# Pairing a minibinder with the strands of a SoxZ domain

## The starting design

The target was a sulphur oxidation protein containing a SoxZ domain, and the binder was a 70-residue minibinder built from β-strands. All structures and outcomes described here came from computational predictions assessed at the interface, and none was measured.

Target sequence: MSAPLATPRLRVPRSARRGEAFEIRCLMTHPMETGLRPDAPPRDMLNRLLVRVEGQVALDATLRNGTAANPYHVFFLRLERSSEIEFIWSDEGGRSVRATARVTIA

Starting binder sequence: KKKKYIFKYRAEYESDEDDENPELIVNWSFIDKKGKIHKQTAKGKGKIEKKGKKKKYIFEFTFKFEDDDD

In silico complex, binder last:
């Protein structure tokens, strides 16, 4: 059994200008356990970040073929109207954690 | 004339030295002012940055779109 997924840490501006790029930073603290050591906990790896803007996929990132921990993503969005942005992290076992942020267009 | 839209993407992951460089696959989409969906895919292995005894894999992609004149 693995621990519950941590809450993602998000840096999303509260407002942005219409059509202008704004930066998003998100961090998920996760050890990314491979399960290779004799006494290690079971394999527990995050492998996907999904970002949606009002239900429409904007980013779908998948990590393959290796071990990596504490994923940190920086990217930009542009919005034409105030929107809710949904962040979903998934692991290999099918668990996920969700966070949201709202950006108001000024 | 055309407008260019540039979207930069960066991801950083901490690394276990025993494994090969992981691959990141990114599907990115953008809905323009007319409601049309633009999609791009990028993939690649990370660049290795060493800081003391730890490694990071750094992934950087740039997504570019051109908007037609109207």
């Amino acid at each position: 059994m693995s621990a519950p997924l941590a809450t993602p840490r998000l840096r999303v501006p509260r407002s942005a200008r219409r059509g202008e790029a704004f930066e998003i930073r998100c961090l998920m603290t996760h050890p990314m356990e491979t399960g290779l050591r004799p006494d290690a906990p079971p394999r527990d790896m995050l492998n996907r970040l999904l970002v949606r803007v009002e239900g429409q996929v904007a980013l779908d990132a998948t990590l393959r073929n290796g071990t990596a921990a504490n994923p940190y993503h920086v990217f930009f969005l542009r919005l034409e109207r105030s929107s809710e942005i949904e962040f979903i992290w998934s692991d290999e076992g099918g668990r996920s954690v969700r966070a949201t942020a709202r950006v108001t267009i000024a | 004339k055309k407008k260019k839209y540039i979207f930069k993407y960066r991801a950083e992951y901490e690394s276990d030295e025993d494994d090969e460089n992981p691959e990141l696959i990114v599907n990115w989409s953008f809905i323009d002012k007319k409601g049309k969906i633009h999609k791009q895919t990028a993939k690649g292995k990370g660049k290795i940055e060493k800081k003391g005894k730890k490694k990071k894999y750094i992934f950087e992609f740039t997504f570019k779109f051109e908007d037609d004149d109207d």

The binder sat with its first two strands paired against two strands of the target. In the first, binder R10, E12 and E14 made backbone hydrogen bonds with target V74, Y72 and A69. In the second, binder E23, I25, N27 and S29 did the same with target R64, T62, D60 and A58.

Side chains filled the space between these seams. Binder Y9 lay against target L59 and F75 and hydrogen-bonded to target H73, which binder A11 and Y13 also touched. Binder Y13, P22, L24 and F59 gathered around target L63. At the other end, binder Y5, F7 and F30 rested on target R78.

Each mutant was built on the best design so far, called the template, and compared with it. Mutations are always given in binder numbering.

## Around target H73

The first mutant, Y9->N with I25->V, ranked far worse than the template. It could not be placed on the target with confidence, so its new contacts were unknown. Asparagine can form hydrogen bonds, but it lacks the reach and ring surface with which the tyrosine had met target L59, F75 and H73. Valine shortened a side chain that had lain along target R64. Either loss could have contributed.

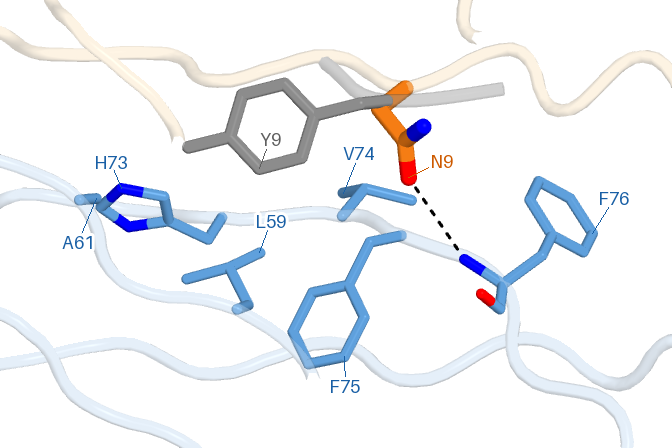
Y9->N near target L59, H73 and F75, with the old side chain in gray, the new one in orange and target residues in blue. In every panel, a dashed line is a polar contact in that particular model; some don't hold up in repeat predictions, and the text doesn't count them.

Combining A11->K with Y13->E was predicted to weaken binding greatly, and again no reliable complex emerged. Binder A11 had set its methyl group against target H73, where a lysine may have had too little room. Binder Y13 had hydrogen-bonded to that histidine and touched target M32, L63, A68 and P71. This largely nonpolar setting would be expected to suit a ring better than a carboxylate.

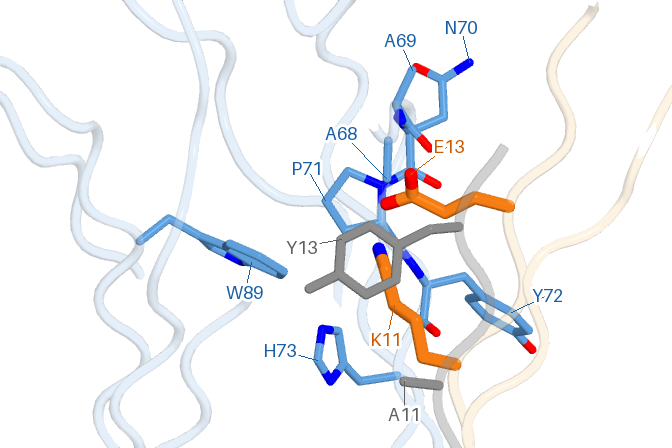
Y13->E and A11->K, laid onto the earlier design's pose, with target A68, P71, Y72 and H73.

A11->D together with E23->L also ranked much lower, with an uncertain binding mode. Aspartate put a charge where alanine had fitted against target H73, and it is a poor strand former as well. Binder E23 had paired with target R64 through its backbone. Leucine could in principle do that too, but it offered no negative charge to the arginine.

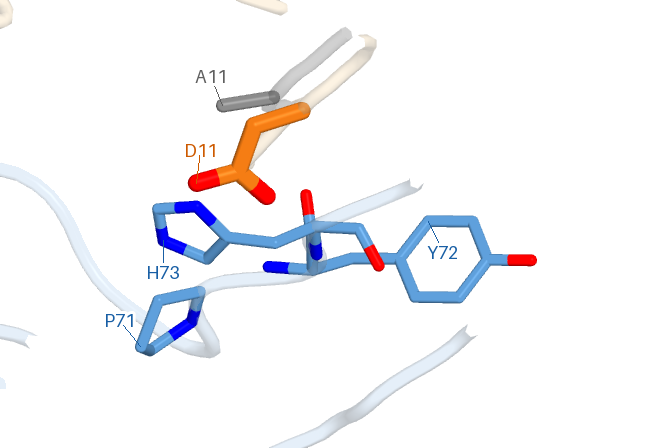
A11->D, laid onto the earlier design's pose, beside target P71, Y72 and H73.

The pair Y9->D and I37->Q was predicted to be very harmful, and the model settled on no dependable pose. Binder I37, in the third strand, had only grazed target Q56. The tyrosine was therefore the likelier cause, since its replacement brought a short, charged side chain toward hydrophobic target L59 and F75.

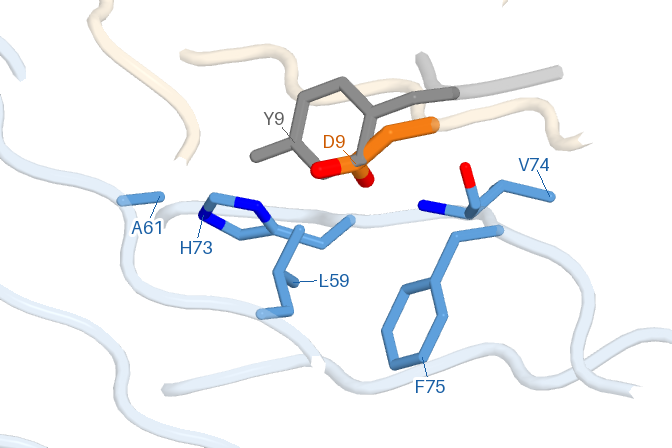
Y9->D, laid onto the earlier design's pose, with target L59, H73 and F75.

## The target loop from N65 to P71

A mutant carrying E12->Y, E14->I and P22->Y ranked far below the template. Binder Y12 still lay on target Y72, but without the backbone hydrogen bond. Binder I14 touched target A68, having lost the glutamate's backbone bond to target A69 and its hydrogen bond to target N70. Binder Y22 met target N65, whereas the proline had rested on target L63. The new hydrophobic contacts apparently did not repay the lost strand pairing.

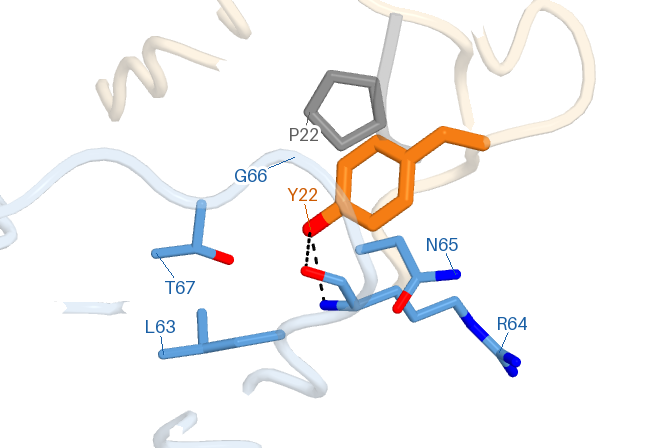
P22->Y with target L63, R64, N65, G66 and T67.

D19->N and N21->Q were predicted to be harmless, ranking about level with the template, which was retained. Binder residue 19 lost its contact with target T67, residue 21 went on brushing target N65, and L24 gained a contact with target A61. These binder loop positions seemed to tolerate modest polar exchanges.

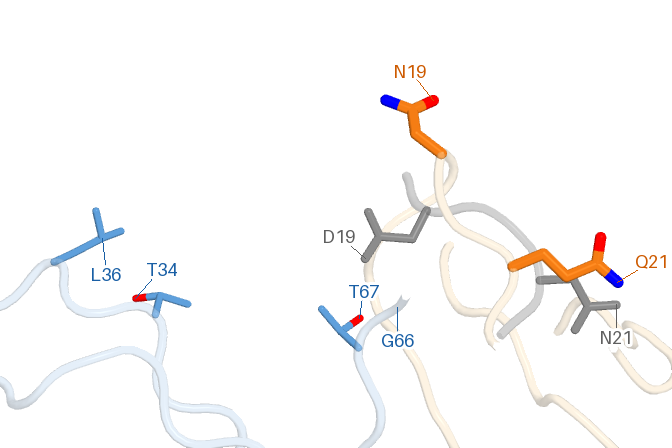
D19->N and N21->Q with target T34, L36, G66 and T67.

With S15->T, P22->A and I25->F, the design ranked worse. Binder T15 only skimmed target T67 and A68, and F25 preserved both the backbone bond to target T62 and the contact with target R64. The clearest difference was at binder position 22, where alanine left target L63 and made only glancing contacts with target R64 to G66. As in the earlier mutant at this position, the proline's fit against the leucine was lost, and its stiffening of the loop may have been missed too.

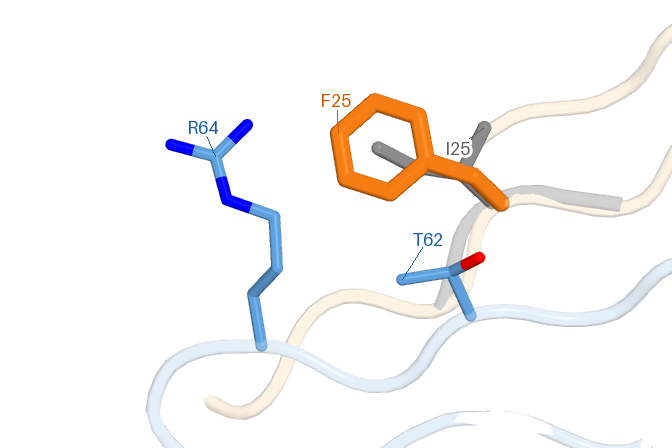
I25->F beside target T62 and R64.

## Along the paired strands

R10->A with W28->R was predicted to diminish binding sharply, leaving no trustworthy pose. Binder R10 had paired with target V74 through its backbone, which alanine could also do, although it favors strands less. Binder W28 had lightly touched target A58, L59 and F76. An arginine among these nonpolar residues was a plausible liability, though its effect was not isolated.

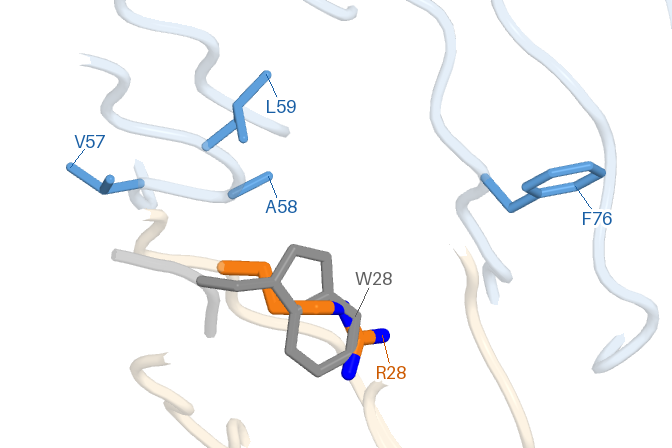
W28->R with target V57, A58, L59 and F76.

The next mutant, E14->S with F59->I, ranked much worse and could not be confidently positioned. Serine may have been too short to reproduce the glutamate's contact and hydrogen bond with target N70. Binder F59 had reached from the fifth strand to target L63, and the smaller isoleucine may have left a gap there or in the binder's own fold.

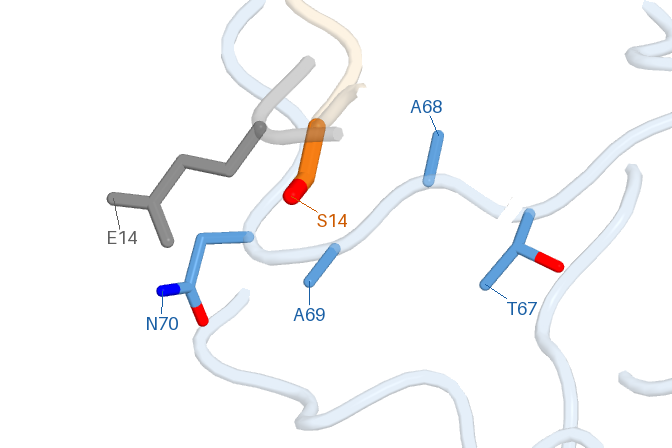
E14->S, laid onto the earlier design's pose, with target T67, A68, A69 and N70.

Y9->F, A11->G and E12->S together were predicted to be strongly harmful, and gave no reliable complex. Phenylalanine kept the ring but lacked the hydroxyl available for bonding to target H73. Glycine removed the methyl group against that histidine and made the strand more flexible, while serine offered less surface to target Y72. With all three changed, the result did not establish whether the hydroxyl itself was needed.

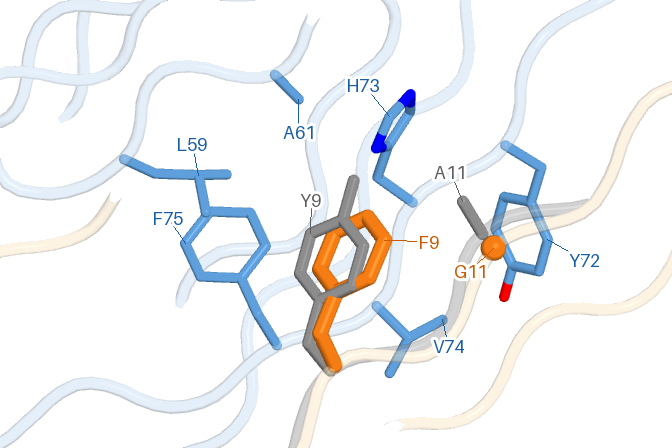
Y9->F and A11->G, laid onto the earlier design's pose, with target L59, Y72, H73 and F75.

The combination of K8->E, S15->Q and I37->V ranked far lower. Binder E8 gained a backbone bond and a firmer contact with target F76, which the lysine had only brushed. Binder Q15 grazed target A68 in place of T67, V37 lost its light touch on target Q56, and Y13 stopped packing against target H73. That last change may have mattered, but the contacts did not readily explain so large a drop.

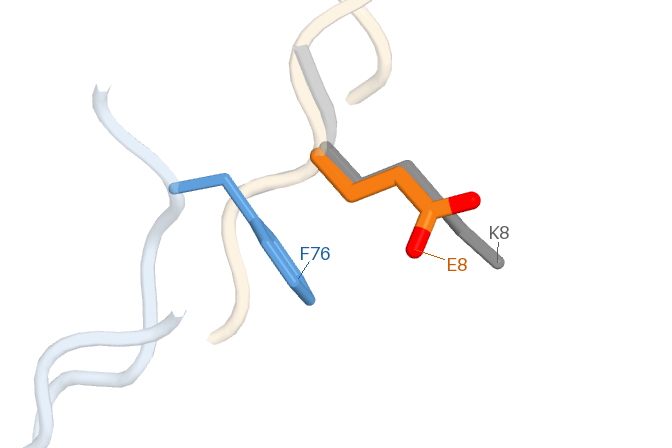
K8->E beside target F76.

## The end near target Q56 and R78

W28->L with F30->M was predicted to strengthen binding, and this mutant became the template. Binder L28 touched target A58, L59 and F76 as lightly as the tryptophan had, and M30 took over the contact with target R78. The main differences lay nearby. Binder S29 now rested on target A58 and I37 on target Q56, while F7 left target L77 and S29 lost its hydrogen bond to the backbone of target V57.

Smaller, more adaptable hydrophobic side chains may have let this edge settle better. Unlike the earlier arginine, leucine kept binder position 28 nonpolar, though neither mutation could be credited alone.

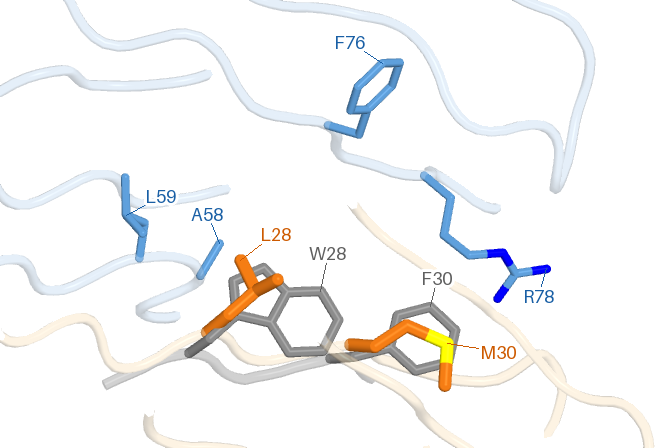
W28->L and F30->M with target A58, L59, F76 and R78.

On the new template, N21->S, D32->Q and I37->W ranked far worse. Binder Q32 packed against target E80 and hydrogen-bonded to its backbone, where the aspartate had made little contact. Binder W37 kept the contact with target Q56, added a hydrogen bond to it and reached target V53. Binder S21 still just touched target N65. However, binder M30 came away from target R78 and E20 from target N65. The added bulk at the rim may have displaced more useful contacts.

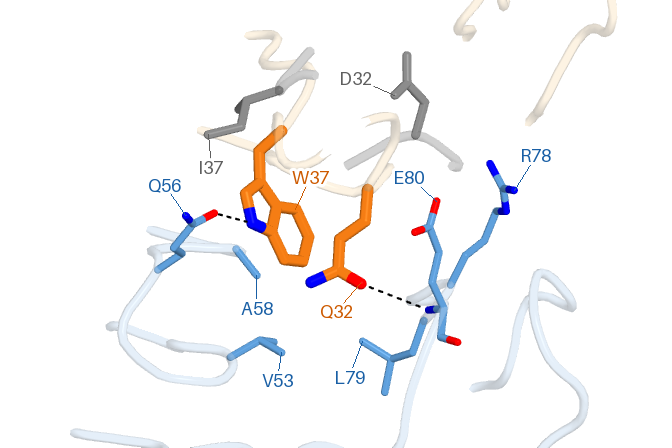
I37->W and D32->Q with target V53, Q56, R78 and E80.

## The first strand and its surroundings

A large loss of binding strength was predicted for Y5->F, E14->M and L24->G. Binder F5 stayed on target R78. Binder M14 kept the backbone bond to target A69 but lost the hydrogen bond to target N70. Glycine gave up the leucine's packing against target L63 and H73, probably leaving a hollow and loosening the second strand.

Elsewhere, binder I25 left target R64 and E20 left target N65. Binder Y9 gained a contact with target A61, and E17 gained a hydrogen bond to target T34 while moving close to the like charge of target E33.

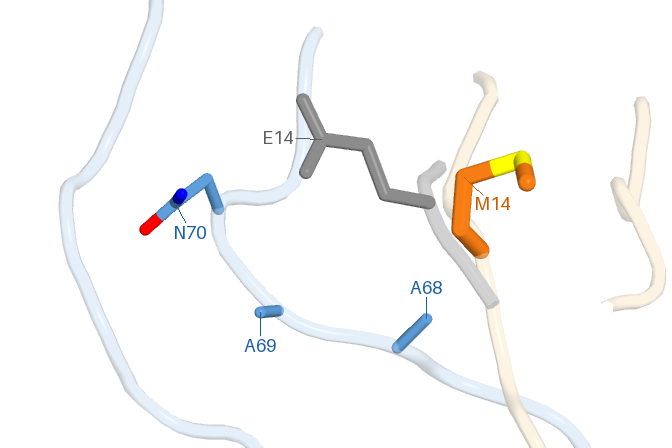
E14->M with target A68, A69 and N70.

Y9->M paired with E12->R ranked far beneath the template, and its placement was uncertain. Methionine was hydrophobic enough for target L59 and F75, but had neither the tyrosine's flat ring nor its hydrogen bond to target H73. Arginine reversed the charge of the residue lying on target Y72, and the two effects could not be separated.

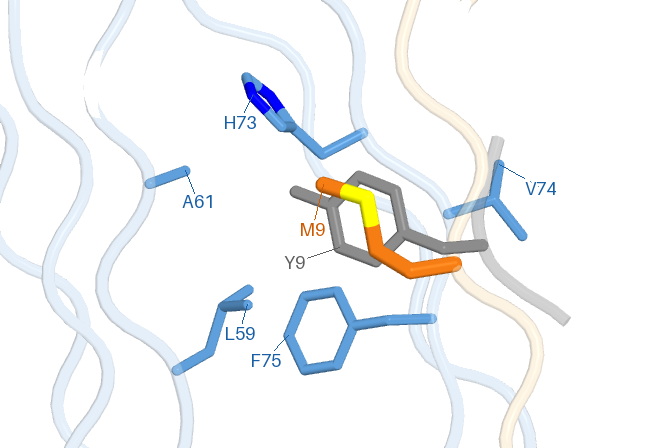
Y9->M with target L59, H73 and F75.

K8->P, N21->E and G46->P were together predicted to boost binding, and were carried into the template. Binder P8 packed on target F76, which the lysine had barely reached. Binder E21 remained in slight contact with target N65, and loop residue 46 stayed clear of the target.

Proline rings often sit well against aromatic rings, and both prolines may have stiffened the binder. Glutamate at binder position 8 had also reached target F76, in a mutant that ranked far lower, so that contact alone did not explain the gain.

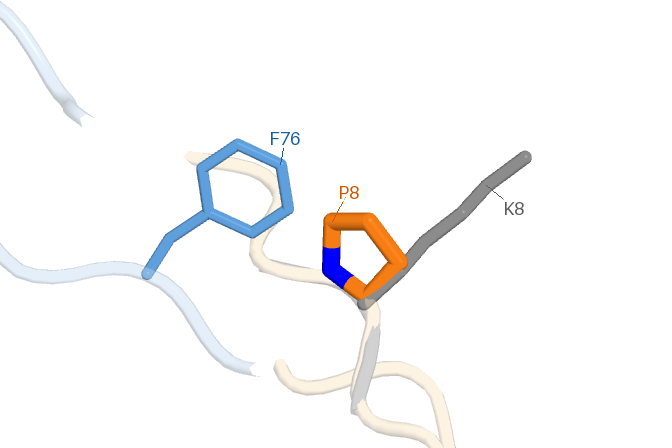
K8->P beside target F76.

## The third to fifth binder strands

E60->T with D67->A left the ranking about unchanged, and the template stood. Both positions lay in the binder's fifth strand and had no lasting contact with the target before or after. Removing these two negative charges appeared to matter little to the interface.

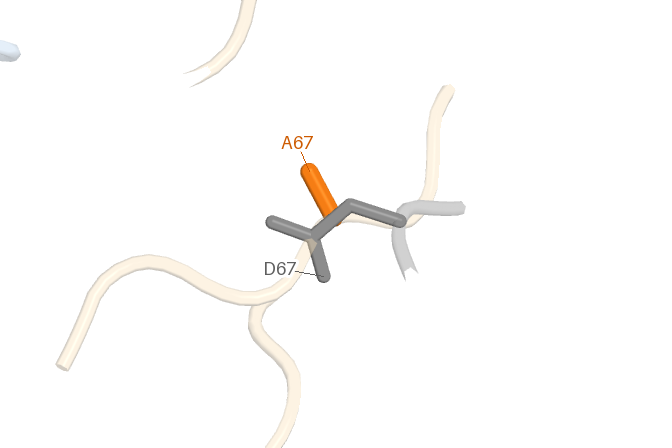
D67->A, with no target residue close enough to be drawn.

Q40->E, I48->V and E60->T were likewise predicted to be harmless, and were not kept. None of these binder residues, in the third, fourth and fifth strands respectively, engaged the target steadily in either form. That was consistent with the lack of an effect.

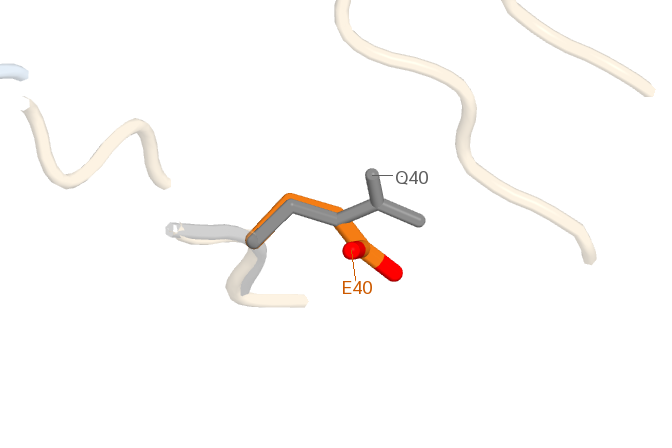
Q40->E, with no target residue near enough to be drawn.

## The resulting interface

The best design overall carried K8->P, N21->E, W28->L, F30->M and G46->P. It ranked better than the start, and its interface was predicted with confidence.

Final binder sequence: KKKKYIFPYRAEYESDEDDEEPELIVNLSMIDKKGKIHKQTAKGKPKIEKKGKKKKYIFEFTFKFEDDDD

Both strand pairings remained. Binder L28 now packed on target L59, E23 formed a salt bridge with target R64, and S15 and I31 hydrogen-bonded to target T67 and R78, respectively. Binder K43 lay near target R64, a possible source of repulsion.

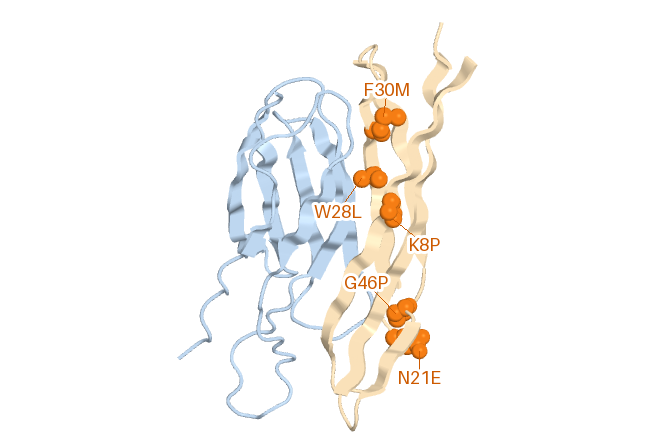
The final complex, with the target in pale blue, the binder in pale orange and side chains that differ from the start as orange spheres.

## What the target favored

The predictions favored two intact backbone seams, with binder residues 10 to 14 along target V74 to A69 and binder residues 23 to 29 along target R64 to A58. Between them, they favored tyrosine at binder position 9 for target L59, F75 and H73, a small alanine at 11, and nonpolar cover for target L63 from binder Y13, P22, L24 and F59. Glutamates at binder positions 12, 14 and 23 suited target Y72, N70 and R64. Since every mutant changed several residues, these preferences remained inferences.

At the other end, the preferred design had medium-sized hydrophobic side chains at binder positions 28 and 30, proline at 8 against target F76, and aromatic rings at 5 and 7 on target R78. The predictions argued against charges at binder positions 9, 11, 13 and 28, glycine in the paired strands, and extra rim contacts gained at the expense of existing packing. The changes tried at binder positions 19, 40, 48, 60 and 67 were predicted to make little difference.